The target is an NAD(P)-binding domain-containing protein from Planococcaceae.

Target sequence: MTKKQMGVIGLGVMGMNLALNIESKGYSVAVYDYWTDRTDEFSNKEAKDKNIHGTYSIEDLVDSLEVPRKILLMVKAGETTDTVIQSLVPHLQQ

Starting nanobody, numbered sequentially along the chain: QVQLQESGGGLVQPGGSLRLSCAASGSISSFNIMGWYRQTPGNQRELVATINVEGDTLYADSLKGRFTISRENAENTVYLQMNSLKPEDTAIYYCKYAEILLVRGPIIYWGQGTQVTVSS

Here is the predicted structure of the unmutated complex.
């Protein structure tokens, strides 16, 4: 699998639209949402036949990205954001 | 270990209503997604509705307005209210419980399935 250029975490309305917009500009995208039902629905619908790769864990997302990794967080502020960041830090230090 | 207890299925006439319930017990995490998928013979399971602990919901597009998911966090129980039922809603409905683990991905538990049959 070819490594993707951009990562997007969070597939609410804004996150999905951001991922689609980035891909429309010629970039490949990997996406992740802890609510994996969202990832499945997005991958099978709006992202179908596009250069957008759905992932199902933080580890899978980071492993799908080229270095240097570029990740946009589209999650609600607060505890969820902090938890996502803390999960990312160990993988980004590679 | 998580156990799922499903109830509420059965036979109903078109236009009728049913309410499914699914109670989770055992080692329940505070960070989980619960809900329902359904399956007809020869097809893959498809999303019906899921709900997080904060009450945010995700529905299959085709079911908007007819089905409502809710949850009772104190008892780790989710409910699916199915209204205006049609013959095409006939399926086995499976409760899904997903323990969210961000790094390695979720641990998913499925119920035994509850038959819903909509027939005149």
């Amino acid at each position: 699998m070819t490594k993707k250029q951009m990562g997007v975490i969070g597939l609410g309305v804004m996150g999905m639209n951001l991922a689609l917009n980035i891909e429309s500009k010629g970039y490949s995208v990997a996406v992740y949402d802890y609510w994996t039902d969202r990832t499945d629905e997005f991958s099978n619908k709006e992202a179908k036949d596009k250069n957008i790769h759905g992932t199902y864990s933080i580890e899978d997302l980071v492993d799908s990205l080229e270095v240097p990794r570029k990740i946009l967080l589209m999650v609600k502020a607060g505890e969820t954001t902090d938890t996502v960041i803390q999960s990312l830090v160990p993988h980004l230090q590679q | 270990q998580v156990q799922l207890q499903e109830s509420g299925g059965g036979l109903v006439q078109p236009g009728g209503s049913l309410r499914l319930s699914c109670a989770a017990s055992g080692s329940i995490s505070s960070f989980n997604i619960m809900g329902w998928y359904r399956q007809t013979p020869g097809n893959q399971r498809e999303l019906v509705a899921t709900i997080n602990v904060e009450g945010d919901t995700l529905y299959a597009d085709s079911l908007k307005g007819r089905f409502t998911i809710s949850r009772e966090n104190a008892e780790n129980t989710v409910y699916l209210q199915m209204n205006s039922l049609k013959p095409e809603d006939t399926a086995i409905y499976y409760c899904k419980y997903a323990e969210i683990l961000l790094v390695r991905g979720p641990i998913i538990y499925w119920g035994q399935g509850t038959q819903v049959t909509v027939s005149s």

Every structure and outcome here comes from a computational prediction, and none has been measured in the lab.

## N52I

Problem: What happens when N52, in the nanobody's CDR2 loop, becomes isoleucine?

Solution: Predicted affinity decreases sharply, so the starting design remains the incumbent, the best so far. N52 rests against the target's W35, whereas the variant cannot be placed reliably on the target. A hydrophobic residue often suits a tryptophan, but this spot may need asparagine's polarity or shape.

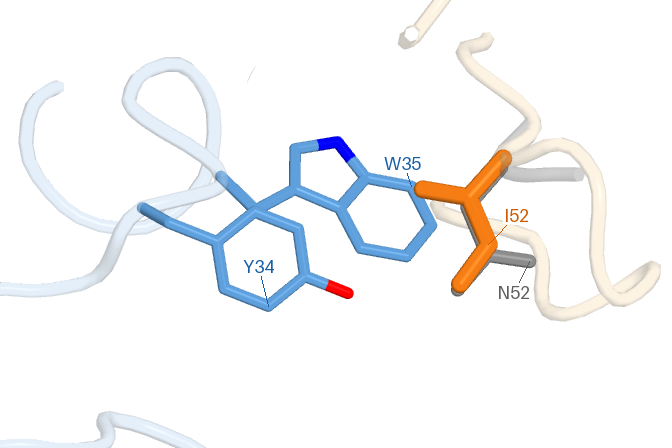
N52I overlaid on the incumbent's pose, with the old side chain in gray, the new one in orange and target residues Y34 and W35 in blue. These views use one predicted model apiece and draw its polar contacts as dashes; the text follows the consensus of the predictions, so the two can differ.

## N52V

Problem: How does the smaller valine of N52V fare at the same position?

Solution: This variant is also predicted to bind far worse and is dropped. No convincing arrangement replaces the asparagine's contact with target W35. Valine and isoleucine both branch near the backbone and lack a polar amide, and either feature could be responsible.

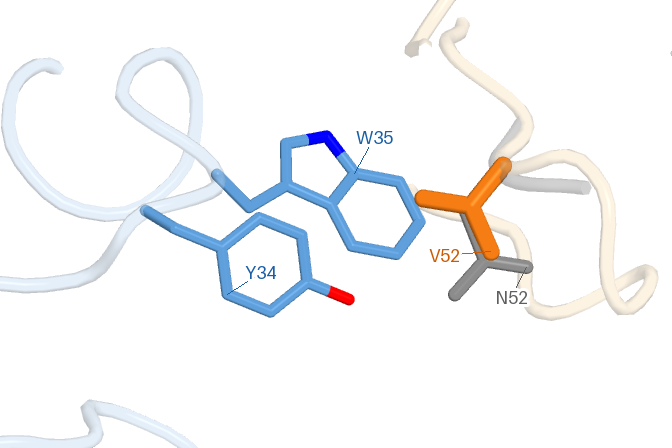
N52V overlaid on the incumbent's pose, beside target Y34 and W35.

## L58R

Problem: What does a positive charge in CDR2, through L58R, do to the design?

Solution: The modelled interface deteriorates badly, and the incumbent stays. L58 lies against the target's W35, D37 and R38, but with arginine the binding mode becomes uncertain. The longer, charged side chain may fit poorly and could also repel R38.

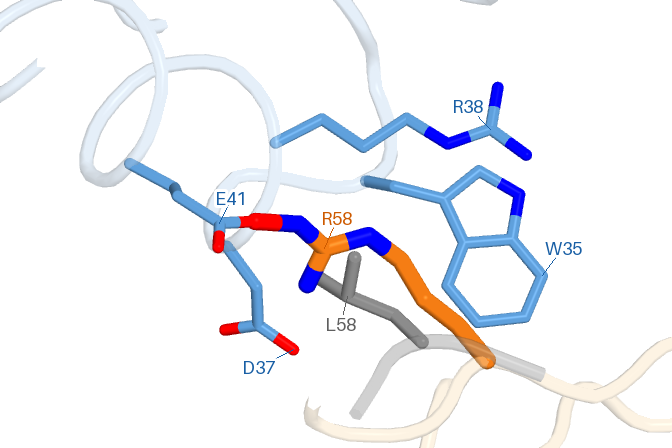
L58R with target residues W35, D37, R38 and E41.

## L58D

Problem: What about the opposite charge, L58D?

Solution: It is expected to reduce affinity greatly, so leucine is kept. Aspartate could in principle pair with target R38, but target D37 is also close, and no dependable complex emerges. Since both charges fare poorly, the likelier lesson is that leucine's nonpolar packing matters here.

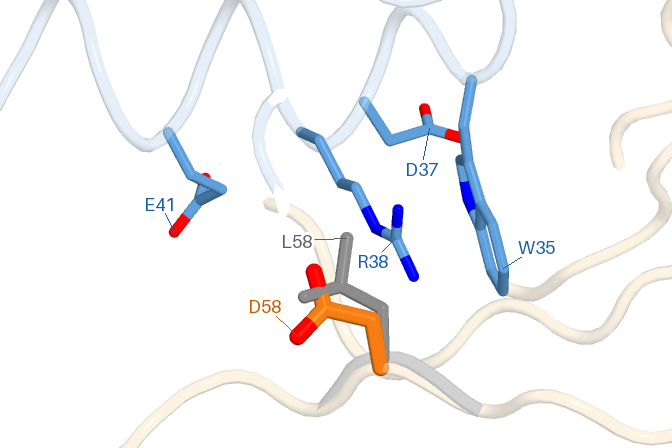
L58D laid onto the incumbent's pose, near target W35, D37, R38 and E41.

## I51P

Problem: How does CDR2 respond to the proline of I51P?

Solution: Predicted affinity decreases steeply, and the change is discarded. I51 only grazes target W35, yet the variant has no well-defined position on the target. Proline restricts the backbone and removes its amide hydrogen, which may disturb the binder's neighbouring T50 and N52.

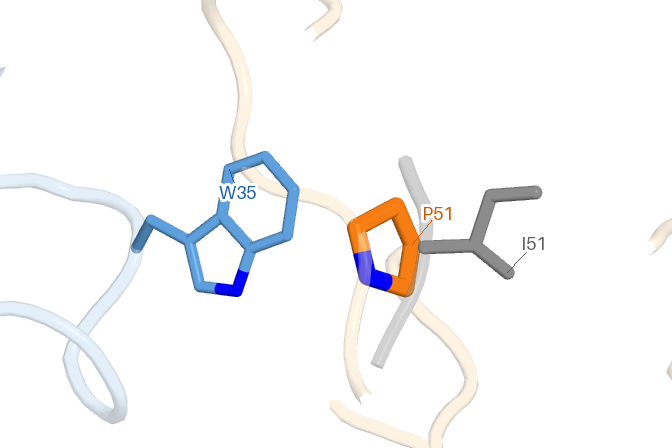
I51P superimposed on the incumbent's pose, with target W35.

## F31M

Problem: F31M trades an aromatic ring in CDR1 for a flexible chain. What follows?

Solution: Predicted affinity is essentially unchanged, and F31 stays. The phenylalanine leans on target Y34, while methionine finds no lasting partner. That contact appears dispensable, perhaps because the binder's I100 also meets Y34.

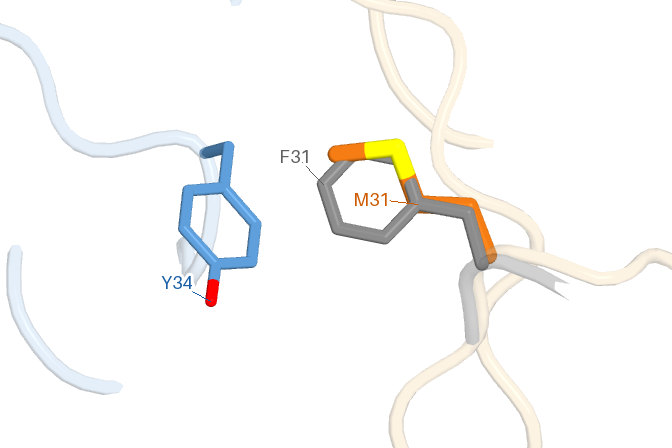
F31M next to target Y34.

## V103G

Problem: What is the effect of removing a CDR3 side chain with V103G?

Solution: The variant is predicted to bind about as well as the incumbent, which keeps its place. V103 touches the target's S87 and H91, and its backbone hydrogen-bonds to S57 and E59. Glycine retains only the bond to the backbone of E59, suggesting that this main-chain pairing matters more than the side chain.

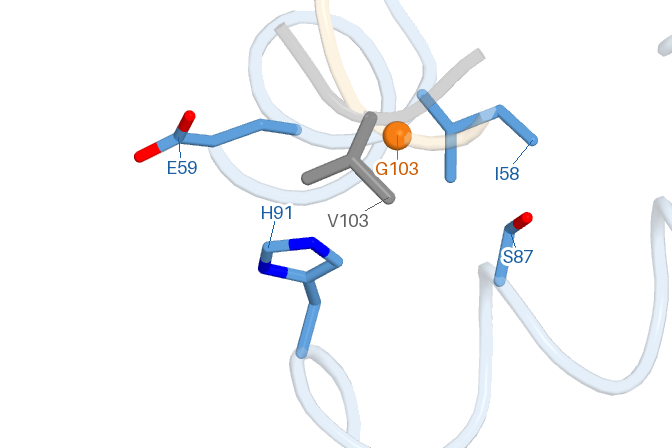
V103G among target residues I58, E59, S87 and H91.

## D56S

Problem: Where does D56S, a swap from acidic to neutral in CDR2, leave the design?

Solution: The modelled interface deteriorates severely, so aspartate is retained. D56 sits against target W35 and forms a salt bridge with target K76. Serine cannot supply that charge, a plausible reason why the variant lacks a credible binding mode.

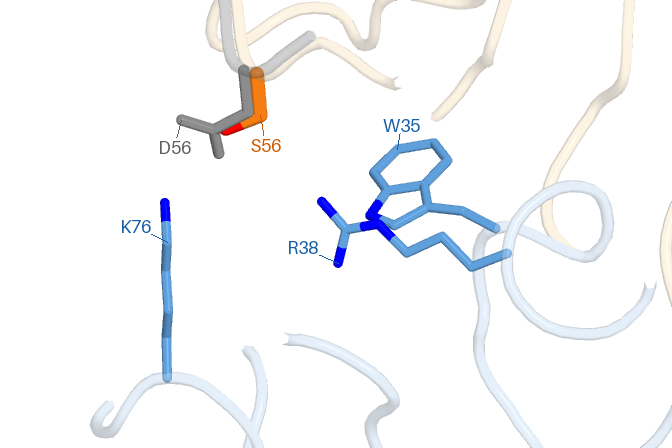
D56S with target W35, R38 and K76.

## I33P

Problem: What does proline do in CDR1, as I33P?

Solution: This change is expected to reduce affinity and is not adopted. Proline still contacts target W35, as isoleucine does, but the surroundings shift. The binder's T50 gains a hydrogen bond to target D37, and its L58 reaches target E41. Meanwhile, framework residues Y37 and L47 lose their packing against target D37 and E41 respectively, and binder D56 loses its salt bridge to K76. Those losses seem to outweigh the gains.

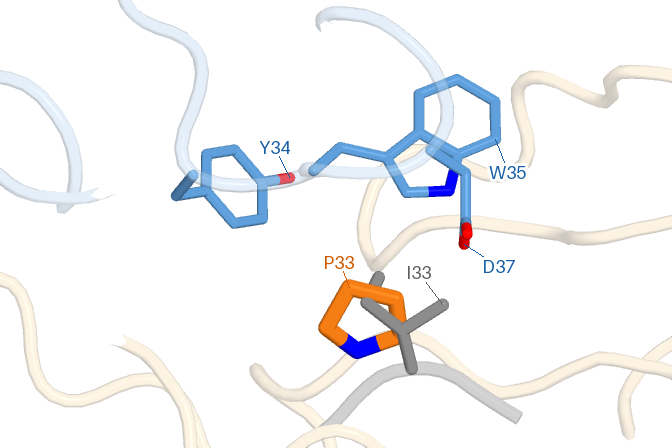
I33P alongside target Y34, W35 and D37.

## T50N

Problem: T50N exchanges one polar CDR2 residue for another. How does it compare?

Solution: It is predicted to bind much worse, leaving the incumbent in place. T50 hydrogen-bonds to target W35 and nestles against both W35 and D37. With asparagine, the nanobody's placement is unreliable, so polarity alone apparently cannot substitute for threonine's fit.

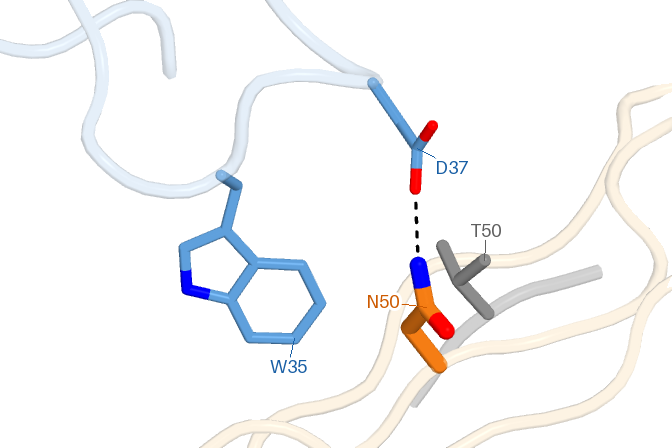
T50N beside target W35 and D37.

## V103I

Problem: Does enlarging a CDR3 side chain through V103I make a difference?

Solution: Predicted affinity holds about level, and valine stays. Isoleucine reproduces the backbone hydrogen bonds to target S57 and E59 and the packing against S87 and H91. Together with the glycine variant, this suggests a position fairly indifferent to side-chain size.

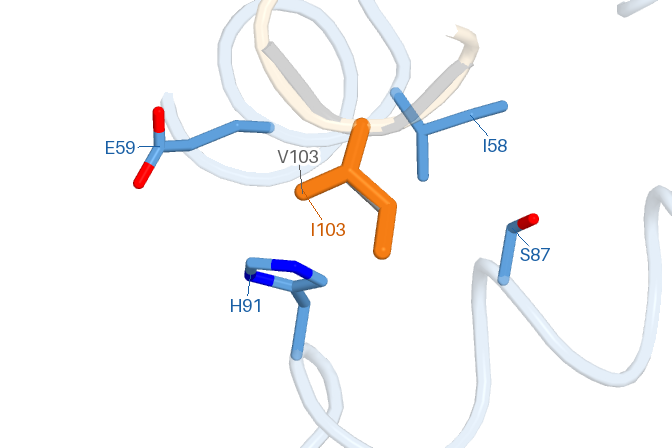
V103I with target I58, E59, S87 and H91.

## R104S

Problem: What comes of R104S, which replaces a CDR3 arginine with serine?

Solution: Predicted affinity decreases dramatically, and the variant is set aside. R104 merely brushes target S57 and E59, yet without it no trustworthy complex is predicted. Such light contacts do not explain the loss, though longer-range attraction to this acidic surface might contribute.

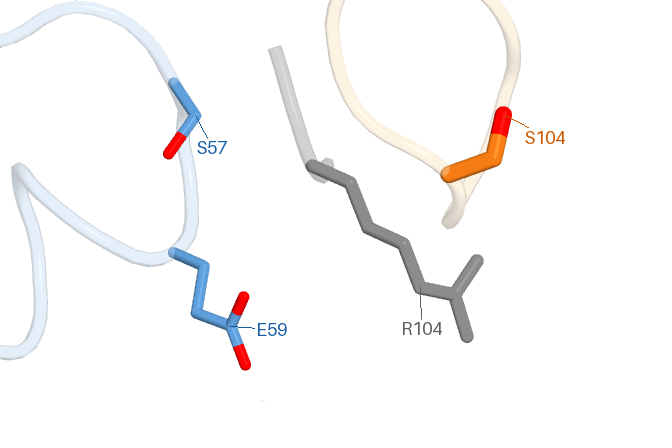
R104S overlaid on the incumbent's pose, near target S57 and E59.

## E99R

Problem: How does reversing a CDR3 charge with E99R play out?

Solution: Predicted affinity increases, and this variant becomes the incumbent, carrying R99 forward. Neither glutamate nor arginine makes a persistent contact with the target, so direct contacts offer no explanation. One possibility is that a more positive loop better complements the largely acidic binding site.

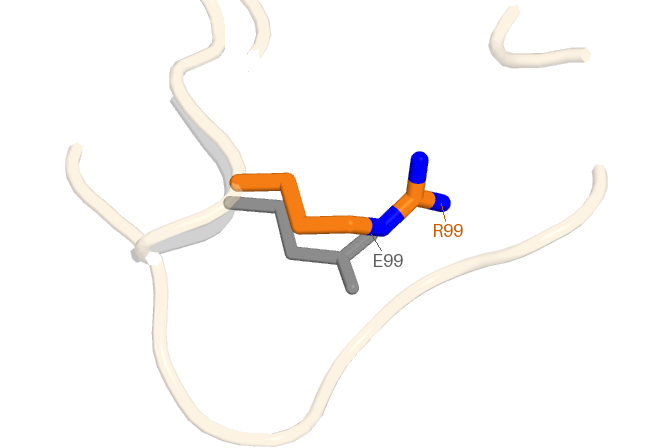
E99R, with no target residue close enough to be drawn.

## T50D

Problem: With R99 in place, what does T50D do in CDR2?

Solution: The modelled interface deteriorates, so T50 is kept. Aspartate preserves the hydrogen bond and packing with target W35, but threonine's packing against target D37 gives way to two negative charges close together. Repulsion probably contributes, although the result for neutral asparagine suggests that shape matters too.

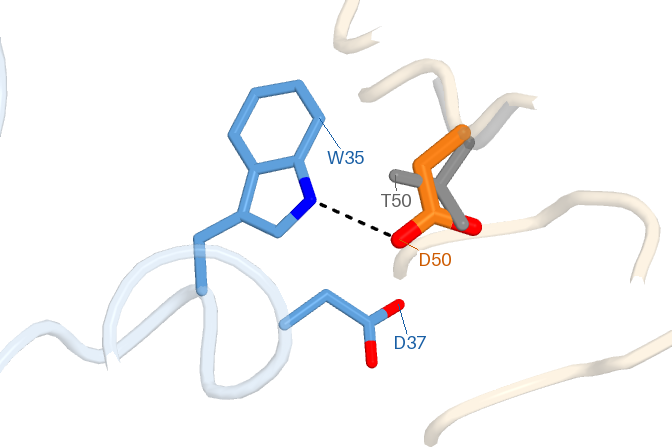
T50D with target residues W35 and D37.

## P106W

Problem: What happens when P106W puts a tryptophan into CDR3?

Solution: The change is expected to reduce affinity substantially and is left behind. P106 rests on target T36, while the variant settles into no clear pose. The large ring may not fit, or the loop may depend on proline's rigidity.

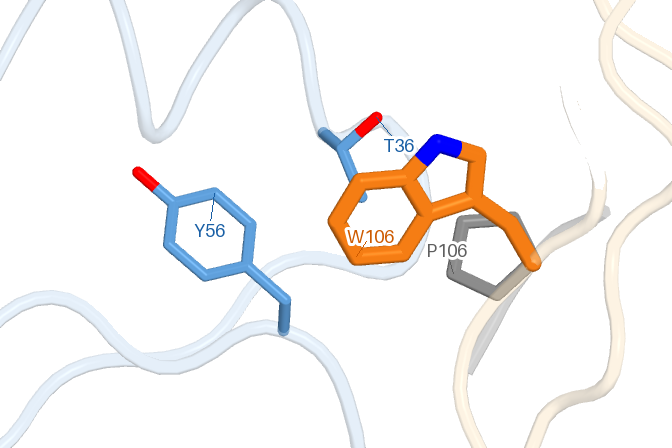
P106W near target T36 and Y56.

## G105R

Problem: And what if the adjacent CDR3 glycine becomes arginine, G105R?

Solution: The modelled interface improves, making this variant the new incumbent. G105 only skims target Y56 and S57, whereas arginine lies against Y56 and forms a salt bridge with target D60. Its long chain and positive tip suit an aromatic ring beside an acid. Binder L102 loses its contact with target S87, apparently an affordable cost.

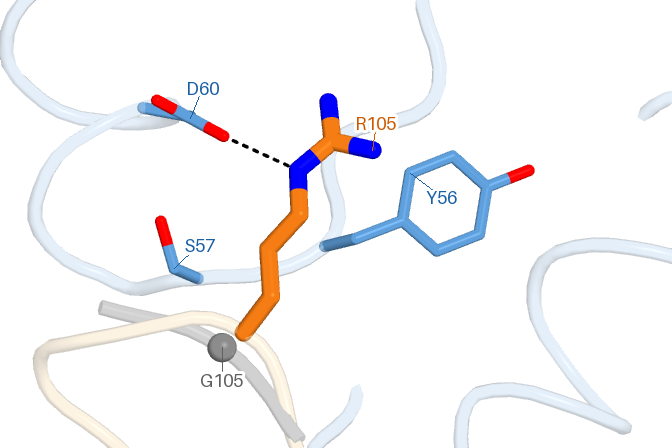
G105R with target Y56, S57 and D60.

## The resulting design

The best design combines E99R and G105R: QVQLQESGGGLVQPGGSLRLSCAASGSISSFNIMGWYRQTPGNQRELVATINVEGDTLYADSLKGRFTISRENAENTVYLQMNSLKPEDTAIYYCKYARILLVRRPIIYWGQGTQVTVSS

It is predicted to bind far better than the starting nanobody, although confidence in its modelled interface is only moderate.

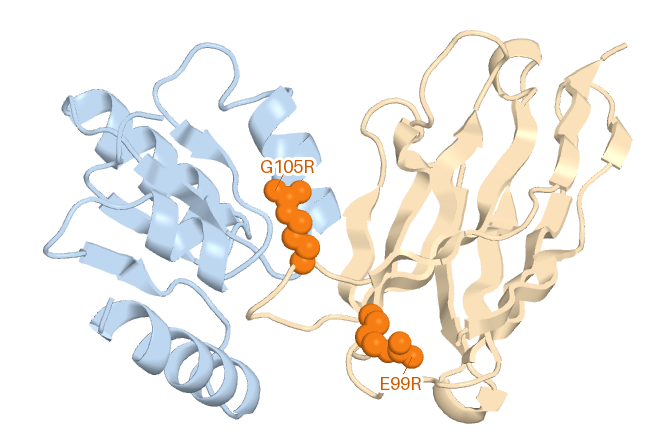
The whole complex, with the target in pale blue, the binder in pale orange and the side chains from E99R and G105R as orange spheres.

## What this target wants

The predictions favor a close fit around the target's W35, supplied by the binder's I33, T50, N52, D56 and L58. That means aliphatic side chains at 33 and 58, a compact threonine at 50, and an acid at 56 to pair with target K76. Position 52 favors asparagine, which also hydrogen-bonds to target Y34 in the final model. Nearby, binder Y37 and K96 engage target D37 through a hydrogen bond and a salt bridge, though no variant tests either.

In CDR3, the predictions favor positive charge: arginine at 99 and 104, and at 105, where it reaches target Y56 and D60. The backbones of binder L102 and V103 pair with those of target I58 and E59, while P106 sits against target T36. Binder positions 31 and 103 tolerate the substitutions tried, without a predicted gain.

The changes to avoid are proline at 33 or 51, branched hydrophobic residues at 52, either charge at 58, asparagine or aspartate at 50, serine in place of the charges at 56 or 104, and tryptophan at 106.